# Mutating an antibody Fv against an Entamoeba histidine triad protein

A loop asparagine, flanked by an isoleucine and a proline, marked the site on the histidine triad nucleotide-binding protein of Entamoeba histolytica: a hydrogen-bonding amide among nonpolar neighbors. All structures and binding effects described here were computed, and none was measured.

Target sequence: MADSCIFCKIAQKQIPSTIVYEDDEIFAFKDINPIAPIHILVIPKQHIASLNEITEENEAFIGKVLYKVSLIGKKECPEGYRVVNNIGEDAGQTVKHIHFHILGGKKLAWDKL

Starting Fv: VH: QVQLVQSGAEVKKPGASVKVSCKAFGYTFSDYTMHWVRQAPGQGLEWVGWIKLSLGVTNYAQKFQGRVTMTRDTSISTAYMELSRLRSDDTAVYYCARNIDEIGILEIWGQGTMVTVSS VL: DIQMTQSPSSVSASVGDRVTIACRASESIDQFLNWYQQRPGKAPQLLIYAAKLLQSGVPSRFSGSGSGTDFTLTINSLQPEDFATYYCQQNKDGRWTFGGGTKLEIK

Folding the sequences together gives this model.
């Protein structure tokens, strides 16, 4: 894990968070400034900067992460949810650690995201 | 260097509107949330609201709902707060402050803009 | 909204003293509490976040404690630059609120 990465520190519990789900590979926590009634961040505990870093060697791992995203999303937002992953500056990625946003708990406008 | 530079002092009459600007330097403006916090003379800090600069999504304190509008122009790295139907008790220094969303802290503050509302 | 109550509203102390400042939330905010220092005529500056974590560059004489509804800022061995107003602030629910402040004055 990278020493300067905020999400690595959160996954190591060096920075407090409201934990939604945790296992050996995945950490999920509530966004501190939510934009929807349900706003959860799902991250691998392993530091991977973005989807651009995924190769054939670790594609199965990212599949595990997305499976957990679906389990959390279904449980937390039974009426539906949006999954967002931002890659790069034009997409607004602020932390260089893969994270999936789960947004739900209300009707989500397509033209606002 | 990272800094926030706000527009100059304003004097307004009751019932008018004011629009305060906050220009960011030294970082990628749209990557953050911008907060507005005010402080009446001799009083404490009062949160006005935030805007997520990339999305334009806002959240306002209940007290200001309906009177405040927060916007941004990402092409010039500038956030704005507009307060309408001004009253004398809106006299305050208005600060902008940058928020690191994931930690929820206001680590960089502008210098403040004095808004005086008097008849 | 979650109300934050600080006490005392002011305190007088001498250089070298130990001072504690209390902050109470109207409902549990877990550890989502920050402390700010404001010197006269200046913008506030962050001291402590997540109830107990020191911001970079903040002297170790500052410490924070608490969880749930009751929080404390402690300043050990006061220095001349510590005479300022201190604010707590909660950020649990995306709708931020500040305490009323505690003015620390030189005796």
């Amino acid at each position: 894990m990278a020493d300067s990465c905020i999400f690595c520190k959160i996954a190591q519990k060096q920075i407090p968070s409201t934990i939604v789900y945790e296992d050996d590979e995945i950490f999920a926590f509530k966004d501190i400034n939510p934009i929807a009634p349900i706003h959860i961040l799902v991250i691998p505990k392993q530091h991977i900067a973005s989807l651009n870093e995924i190769t054939e060697e670790n594609e199965a791992f990212i599949g595990k992460v997305l499976y957990k995203v679906s389990l959390i999303g279904k449980k937390e937002c039974p009426e539906g949810y949006r999954v967002v992953n931002n890659i790069g500056e034009d997409a607004g990625q602020t932390v260089k650690h893969i994270h999936f946003h789960i947004l739900g708990g209300k009707k989500l406008a397509w033209d606002k995201l | 260097q990272v800094q926030l530079v706000q527009s100059g002092a304003e004097v307004k009459k009751p019932g008018a509107s004011v629009k305060v600007s906050c220009k960011a330097f030294g970082y990628t403006f749209s990557d953050y949330t911008m907060h507005w916090v005010r402080q009446a003379p001799g009083q404490g800090l009062e949160w006005v609201g935030w805007i997520k600069l990339s999305l334009g999504v806002t959240n306002y304190a209940q007290k200001f709902q309906g009177r405040v509008t927060m916007t941004r122009d990402t092409s010039i790295s500038t956030a704005y707060m507009e307060l309408s139907r001004l009253r004398s008790d809106d006299t305050a220094v208005y600060y902008c402050a940058r928020n690191i969303d994931e930690i929820g802290i206001l680590e960089i503050w502008g210098q403040g803009t004095m808004v005086t509302v008097s008849s | 909204d979650i109300q934050m109550t600080q006490s005392p509203s002011s305190v007088s102390a001498s250089v070298g003293d130990r001072v504690t400042i209390a902050c109470r939330a109207s409902e549990s905010i877990d550890q989502f509490l920050n402390w700010y220092q404001q010197r006269p005529g200046k913008a506030p500056q962050l001291l402590i976040y997540a109830a107990k974590l020191l911001q970079s560059g903040v002297p170790s004489r500052f410490s924070g404690s608490g969880s749930g509804t009751d929080f404390t800022l402690t300043i050990n061995s006061l220095q001349p630059e510590d005479f300022a107003t201190y604010y707590c602030q909660q950020n649990k629910d995306g709708r931020w609120t500040f305490g009323g402040g505690t003015k620390l004055e030189i005796k």

HC and LC denote the binder's heavy and light chains, each numbered sequentially rather than by an antibody scheme.

In the starting model, that asparagine, target N33, formed hydrogen bonds with HC N99, LC W96 and, through its backbone, HC K52, while HC W50 lay against it. HC E102 and I103 reached a hydrophobic patch comprising target I6, F7, I15 and V95. The LC also covered target P16, S17 and I32. Each step was built on the current lead and compared with it.

## Step 1: HC I100F + I103L + G104I

HC I100F + I103L + G104I was predicted to impair binding and was dropped. In CDR-H3, I103 had rested on target I6 and I15, G104 had grazed target I32, and I100 had no steady partner. The variant could not be placed confidently. Added bulk may have distorted the loop, but no single mutation could be blamed.

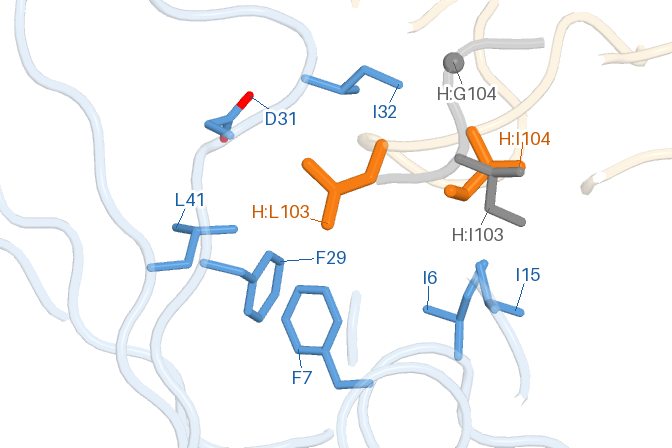
HC I103L + G104I, with old side chains gray, new ones orange and target residues, including I6, I15 and I32, blue. The close-ups each come from a single predicted structure, whose polar contacts are dashed; the text counts only contacts that most of the models share.

## Step 2: HC W50V

HC W50V underperformed in silico, so tryptophan stayed. Its broad ring in CDR-H2 had lain against target N33, a surface that valine is probably too small to cover. No reliable pose was available to confirm this.

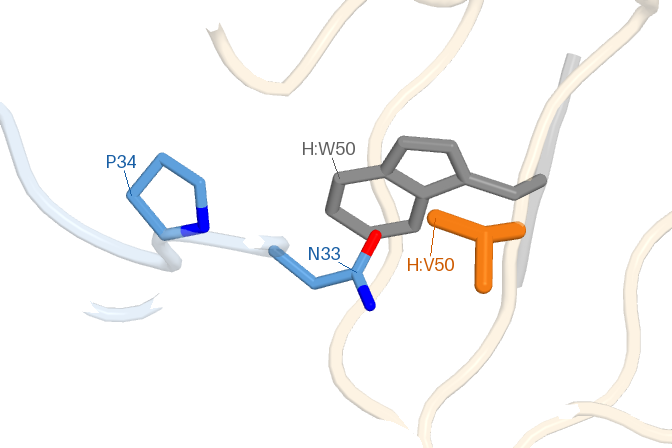
HC W50V beside target N33 and P34.

## Step 3: HC T33Y + K52A

HC T33Y + K52A came out ahead in the prediction and became the current lead. K52 in CDR-H2 had hydrogen-bonded to the target N33 backbone and touched target N33 and I35. Tyrosine in CDR-H1 took over these roles from a position where threonine had hardly reached, and HC W50 gained contact with target I35. A neutral ring may have suited this partly nonpolar loop better than lysine, though the mutations were not separated.

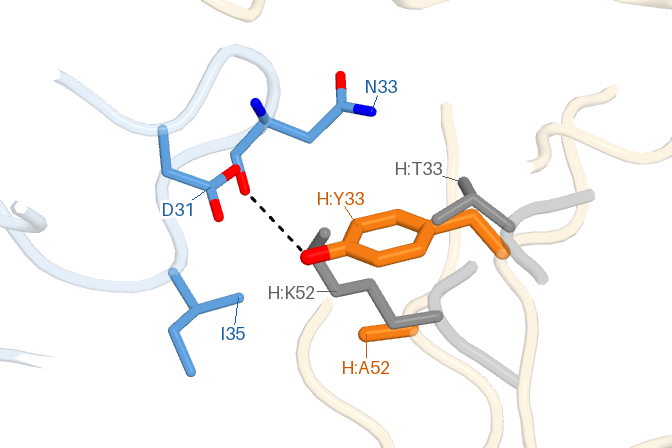
HC T33Y + K52A with target D31, N33 and I35.

## Step 4: LC D93L

The predicted effect of LC D93L was negative, and it was not kept. The CDR-L3 aspartate had only brushed target I32 and P34. Leucine met target K30, but HC N99 lost its hydrogen bond to target N33, and HC W50 left target P34 and I35. These losses plausibly outweighed new LC contacts with target K30 and I15.

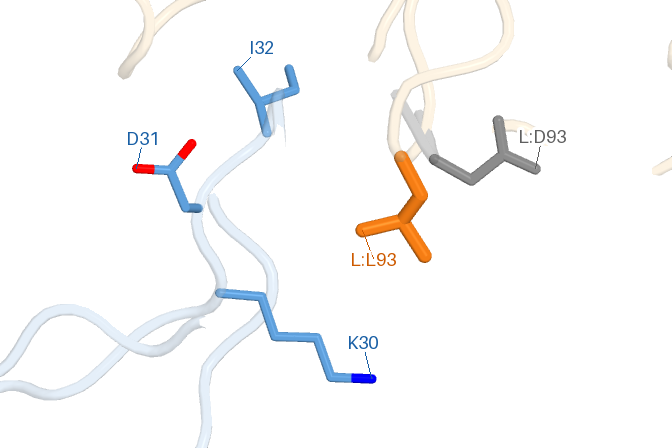
LC D93L near target K30, D31 and I32.

## Step 5: HC D101I + LC N91G

HC D101I + LC N91G was predicted to be strongly deleterious and was discarded. D101 in CDR-H3 had contacted target I6, while N91 in CDR-L3 had skimmed target I32. With no trustworthy pose for the variant, the contacts could not explain so large a drop.

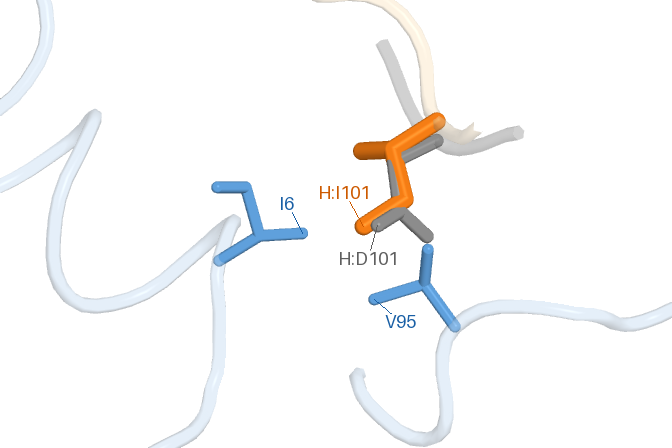
HC D101I with target I6 and V95.

## Step 6: HC Y33L + HC E102W + LC F32S

HC Y33L + HC E102W + LC F32S came out far behind in the prediction, leaving the lead unchanged. HC Y33 had engaged target N33 and I35, HC E102 target F7 and L41, and LC F32 target S17 and I32. Disturbing these separate footholds together may have been too costly, but the new pose was too uncertain to interpret.

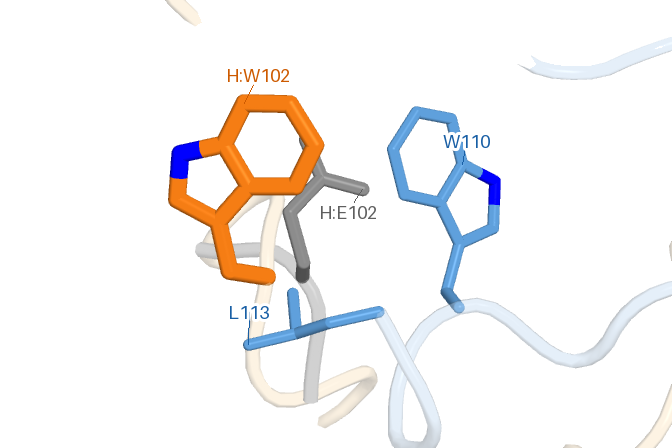
HC E102W near target W110 and L113, with the old binder laid onto the new pose.

## Step 7: HC D31N + Y33P + D101E

HC D31N + Y33P + D101E slightly outperformed the current lead in silico and replaced it. In CDR-H1, N31 gained a hydrogen bond to the target E89 backbone, while proline gave up tyrosine's hold on target N33 and I35. HC E101 sat near the like-charged target D31, whereas aspartate had touched target I6. HC L55 gained target K112, and LC W96 lost its bond to target N33. These trade-offs may explain the small margin.

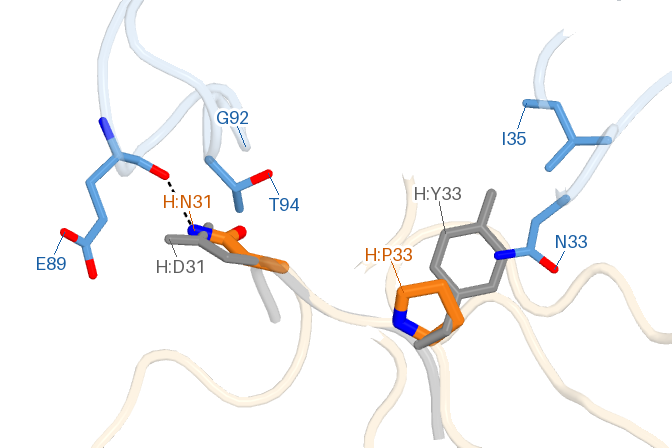
HC D31N + Y33P with target N33, I35, E89, G92 and T94.

## Step 8: HC A52Y + HC E101D + LC Q31G

HC A52Y + HC E101D + LC Q31G was predicted to impair binding and was set aside. HC Y52 bonded to the target N33 backbone, HC D101 returned to target I6, and LC G31 largely released target P16. Meanwhile, HC T28 and N31 lost their hydrogen bonds to target E89, which may have cost more than the new contacts supplied.

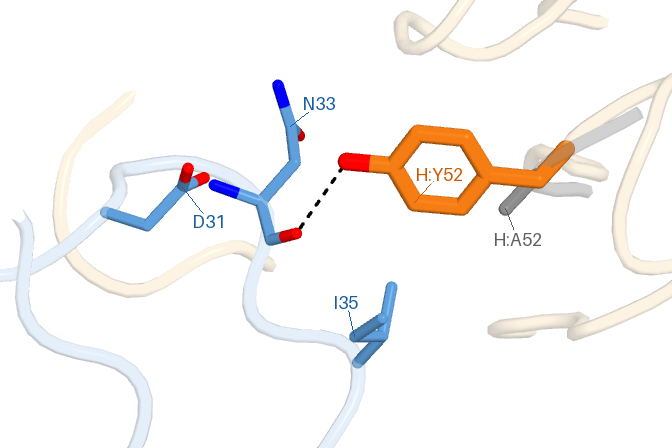
HC A52Y beside target D31, N33 and I35.

## Step 9: LC Q31G

LC Q31G alone was predicted to be beneficial and was carried forward. The CDR-L1 glutamine had leaned on target P16, which glycine scarcely reached, so the contacts did not explain the gain. The result suggested that the setback in step 8 came from one or both HC mutations.

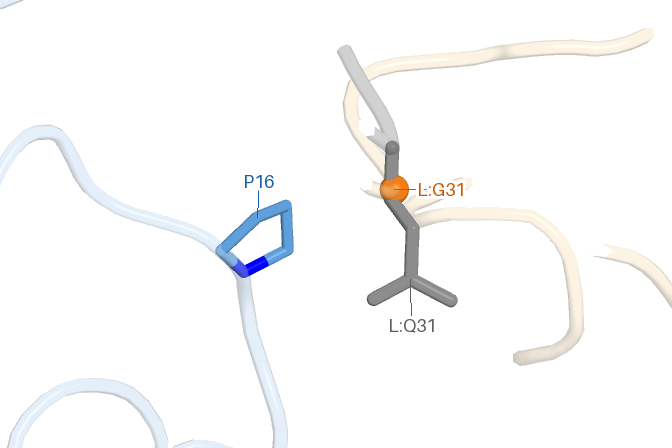
LC Q31G next to target P16.

## Step 10: HC P33T

HC P33T was predicted to be neutral, and proline remained. Proline had only grazed target N33 in this lead, and threonine found no steady partner, so little was lost or gained.

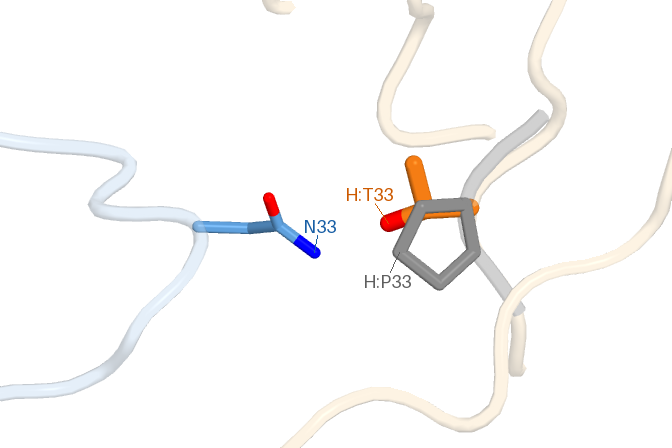
HC P33T near target N33.

## Step 11: HC N99Q

HC N99Q was predicted to improve binding and entered the lead. Both amides hydrogen-bonded to target N33 from the base of CDR-H3. HC E101 now reached target V95, while LC F32 lost target I32. Glutamine's extra methylene may have preserved the bond while letting the loop settle differently.

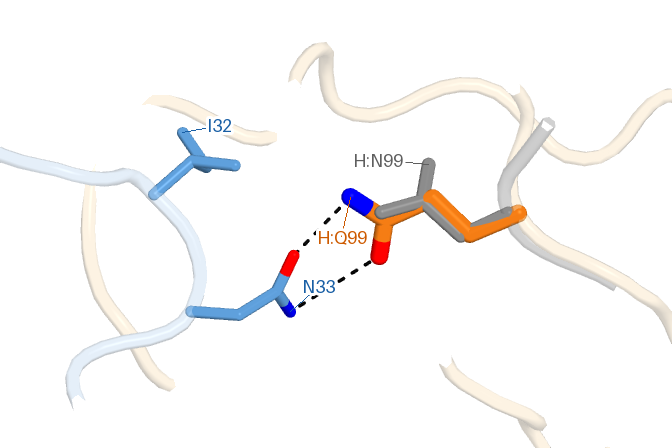
HC N99Q with target I32 and N33.

## Step 12: HC N31Y

HC N31Y came out about level in the prediction and was not adopted. Tyrosine kept the backbone hydrogen bond to target E89 and added another to target D90. However, HC T28 lost its hold on target E89, possibly cancelling the gain.

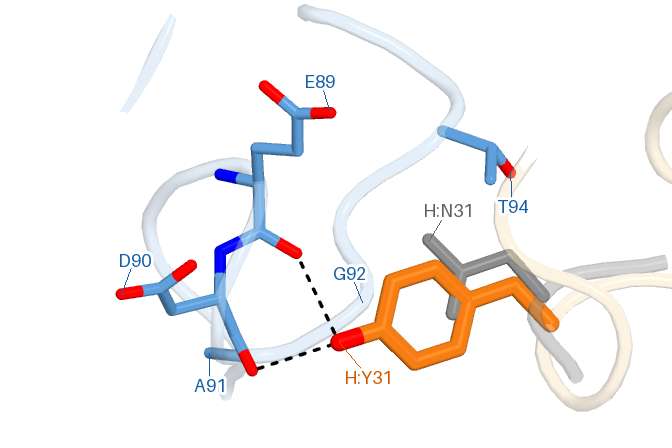
HC N31Y alongside target E89, D90, G92 and T94.

## Step 13: HC P33T + E101D

HC P33T + E101D underperformed in silico, and the lead stood. Threonine made less contact with target N33, and the shorter acid touched target I6 instead of V95. Since HC P33T alone had been neutral in an earlier lead, E101D was the likelier cause, hinting that reach mattered even with the charge unchanged.

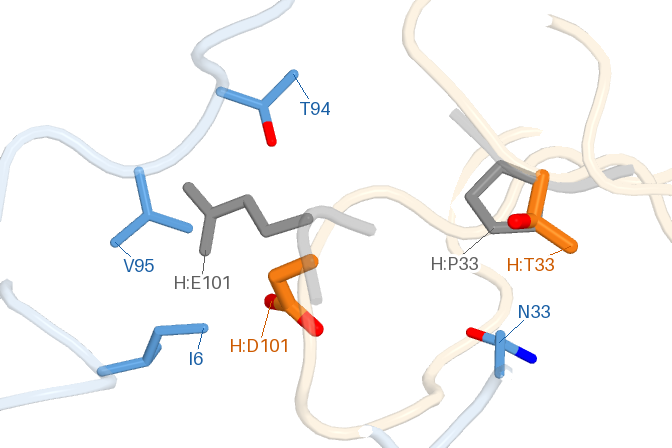
HC P33T + E101D with target I6, N33, T94 and V95.

## Step 14: HC W50T

HC W50T had a negative predicted effect and was rejected. Tryptophan had covered target N33 and P34, whereas threonine hardly met N33. Contacts from HC L55 to target K112 and HC E101 to target V95 also disappeared. As with valine, a small branched side chain seemed unable to replace the ring.

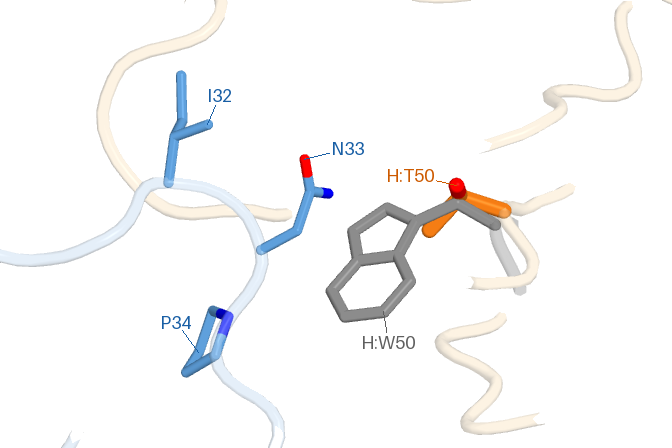
HC W50T beside target I32, N33 and P34.

## Step 15: HC T28N + V57Y + E102Y

HC T28N + V57Y + E102Y left predicted binding about the same and was not retained. HC N28 still bonded to target E89, and HC Y57 still touched target I35. HC Y102 removed a charge close to target D31, kept target F7 and L41, extended to target I6, V95 and H101, and hydrogen-bonded to target H99. Losses elsewhere, including HC N31's bond to target E89 and HC E101's contact with target V95, may have offset this fuller fit.

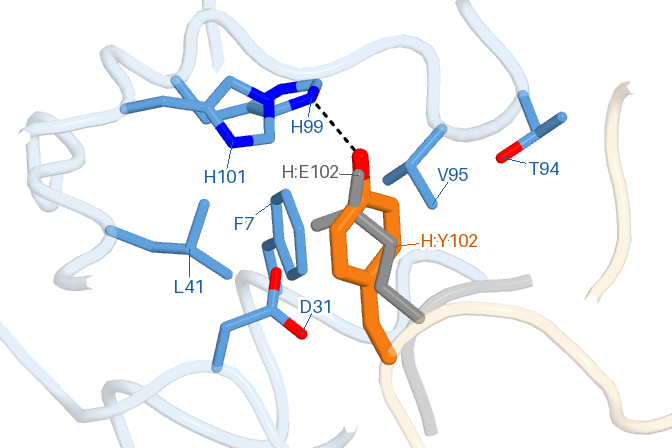
HC E102Y among target F7, D31, L41, V95, H99 and H101.

## Step 16: LC N91Y

The predicted effect of LC N91Y was positive, making it the current lead. The CDR-L3 asparagine had only skimmed target I32, while tyrosine settled against it. The ring probably offered a better surface for that aliphatic side chain. Framework residue LC Y49 also gained a hydrogen bond to target K9.

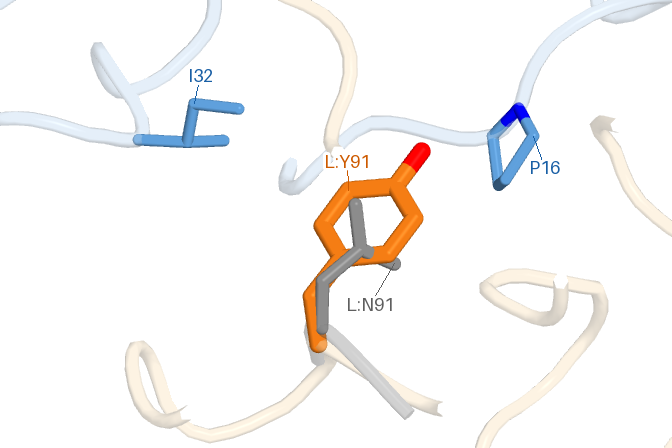
LC N91Y with target P16 and I32.

## Step 17: LC G31Q

LC G31Q made little difference in silico, so glycine stayed. Glutamine restored the contact with target P16 to no evident benefit. Glycine's advantage in step 9 may therefore have depended on the surrounding sequence.

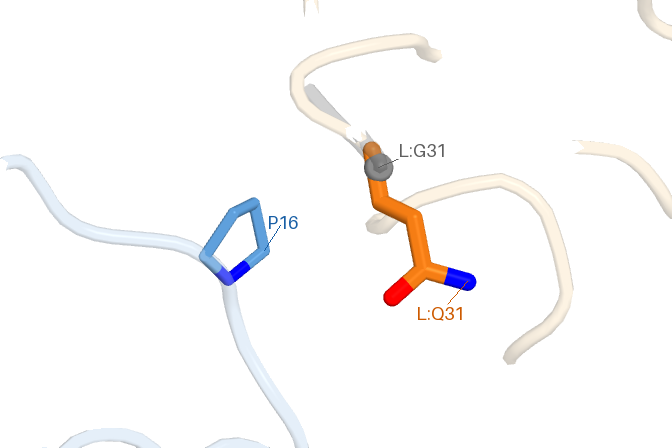
LC G31Q next to target P16.

## Step 18: HC N31S

HC N31S was predicted to be neutral, and asparagine was kept. Serine lost the backbone hydrogen bond to target E89 and only brushed target G92 and T94, suggesting that these contacts were dispensable here.

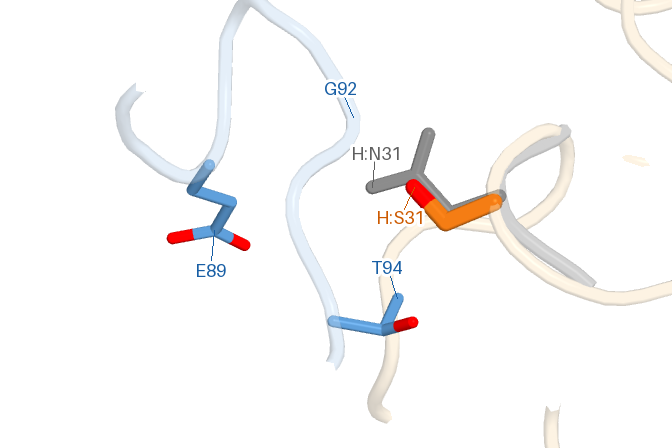
HC N31S near target E89, G92 and T94.

## Step 19: HC N31D + P33T + E101D

HC N31D + P33T + E101D came out behind in the prediction and was dropped. HC T33 still touched target N33, while HC D101 bonded to target T94 but no longer reached V95. Both HC D31 and T28 lacked the earlier hydrogen bonds to target E89, perhaps because the new acid repelled it. The individual effects were not isolated.

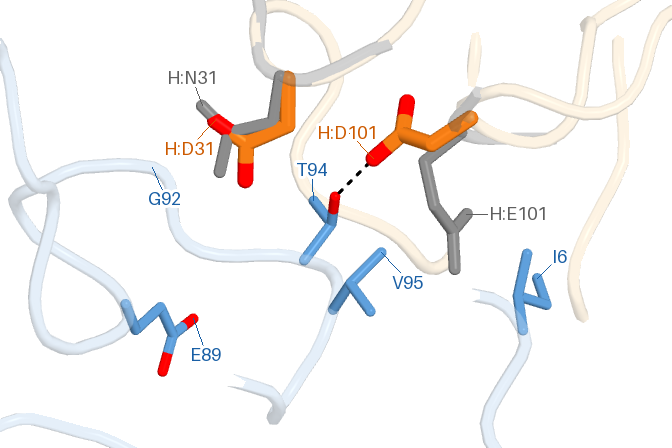
HC N31D + E101D with target I6, E89, G92, T94 and V95.

## The final lead

The best design was the lead from step 16, which differed from the start by HC D31N + T33P + K52A + N99Q + D101E and LC Q31G + N91Y. It far outperformed the start in silico, and its interface was predicted with confidence.

Final Fv: VH: QVQLVQSGAEVKKPGASVKVSCKAFGYTFSNYPMHWVRQAPGQGLEWVGWIALSLGVTNYAQKFQGRVTMTRDTSISTAYMELSRLRSDDTAVYYCARQIEEIGILEIWGQGTMVTVSS VL: DIQMTQSPSSVSASVGDRVTIACRASESIDGFLNWYQQRPGKAPQLLIYAAKLLQSGVPSRFSGSGSGTDFTLTINSLQPEDFATYYCQQYKDGRWTFGGGTKLEIK

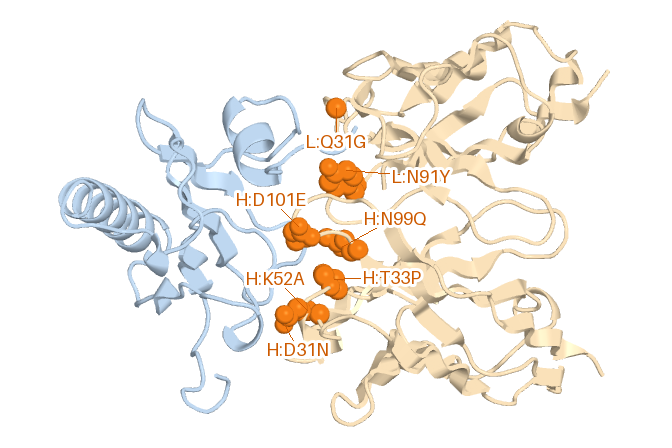
The final complex, with the target pale blue, the binder pale orange and side chains that differ from the start as orange spheres.

## What the predictions favored

Around target I32 to I35, the predictions favored aromatic surfaces with a polar partner for N33: tryptophan at HC 50 against target N33 and P34, glutamine at HC 99 bonding to N33, and tyrosine at LC 91 on I32. Single mutations supported each choice.

At HC 101, they favored glutamate reaching target T94 and V95, although that evidence came from combined mutations. HC E102 and I103 covered the neighboring hydrophobic patch, and tyrosine at HC 102 was tolerated in combination. LC F32, Y49 and A50 lined target I15 to S17. Near target E89, neutral polar residues at HC 28 and 31 were suitable, with asparagine, serine and tyrosine about equal at 31. HC 33 accepted proline or threonine, and glycine at LC 31 matched or beat glutamine.

The predictions argued against small side chains at HC 50 and leucine at LC 93. Less directly, they disfavored aspartate at HC 31 or 101 and the combinations that put bulky hydrophobic residues such as phenylalanine, isoleucine or tryptophan into CDR-H3. Added contacts often brought no predicted gain when existing ones around target N33 or E89 were lost in exchange.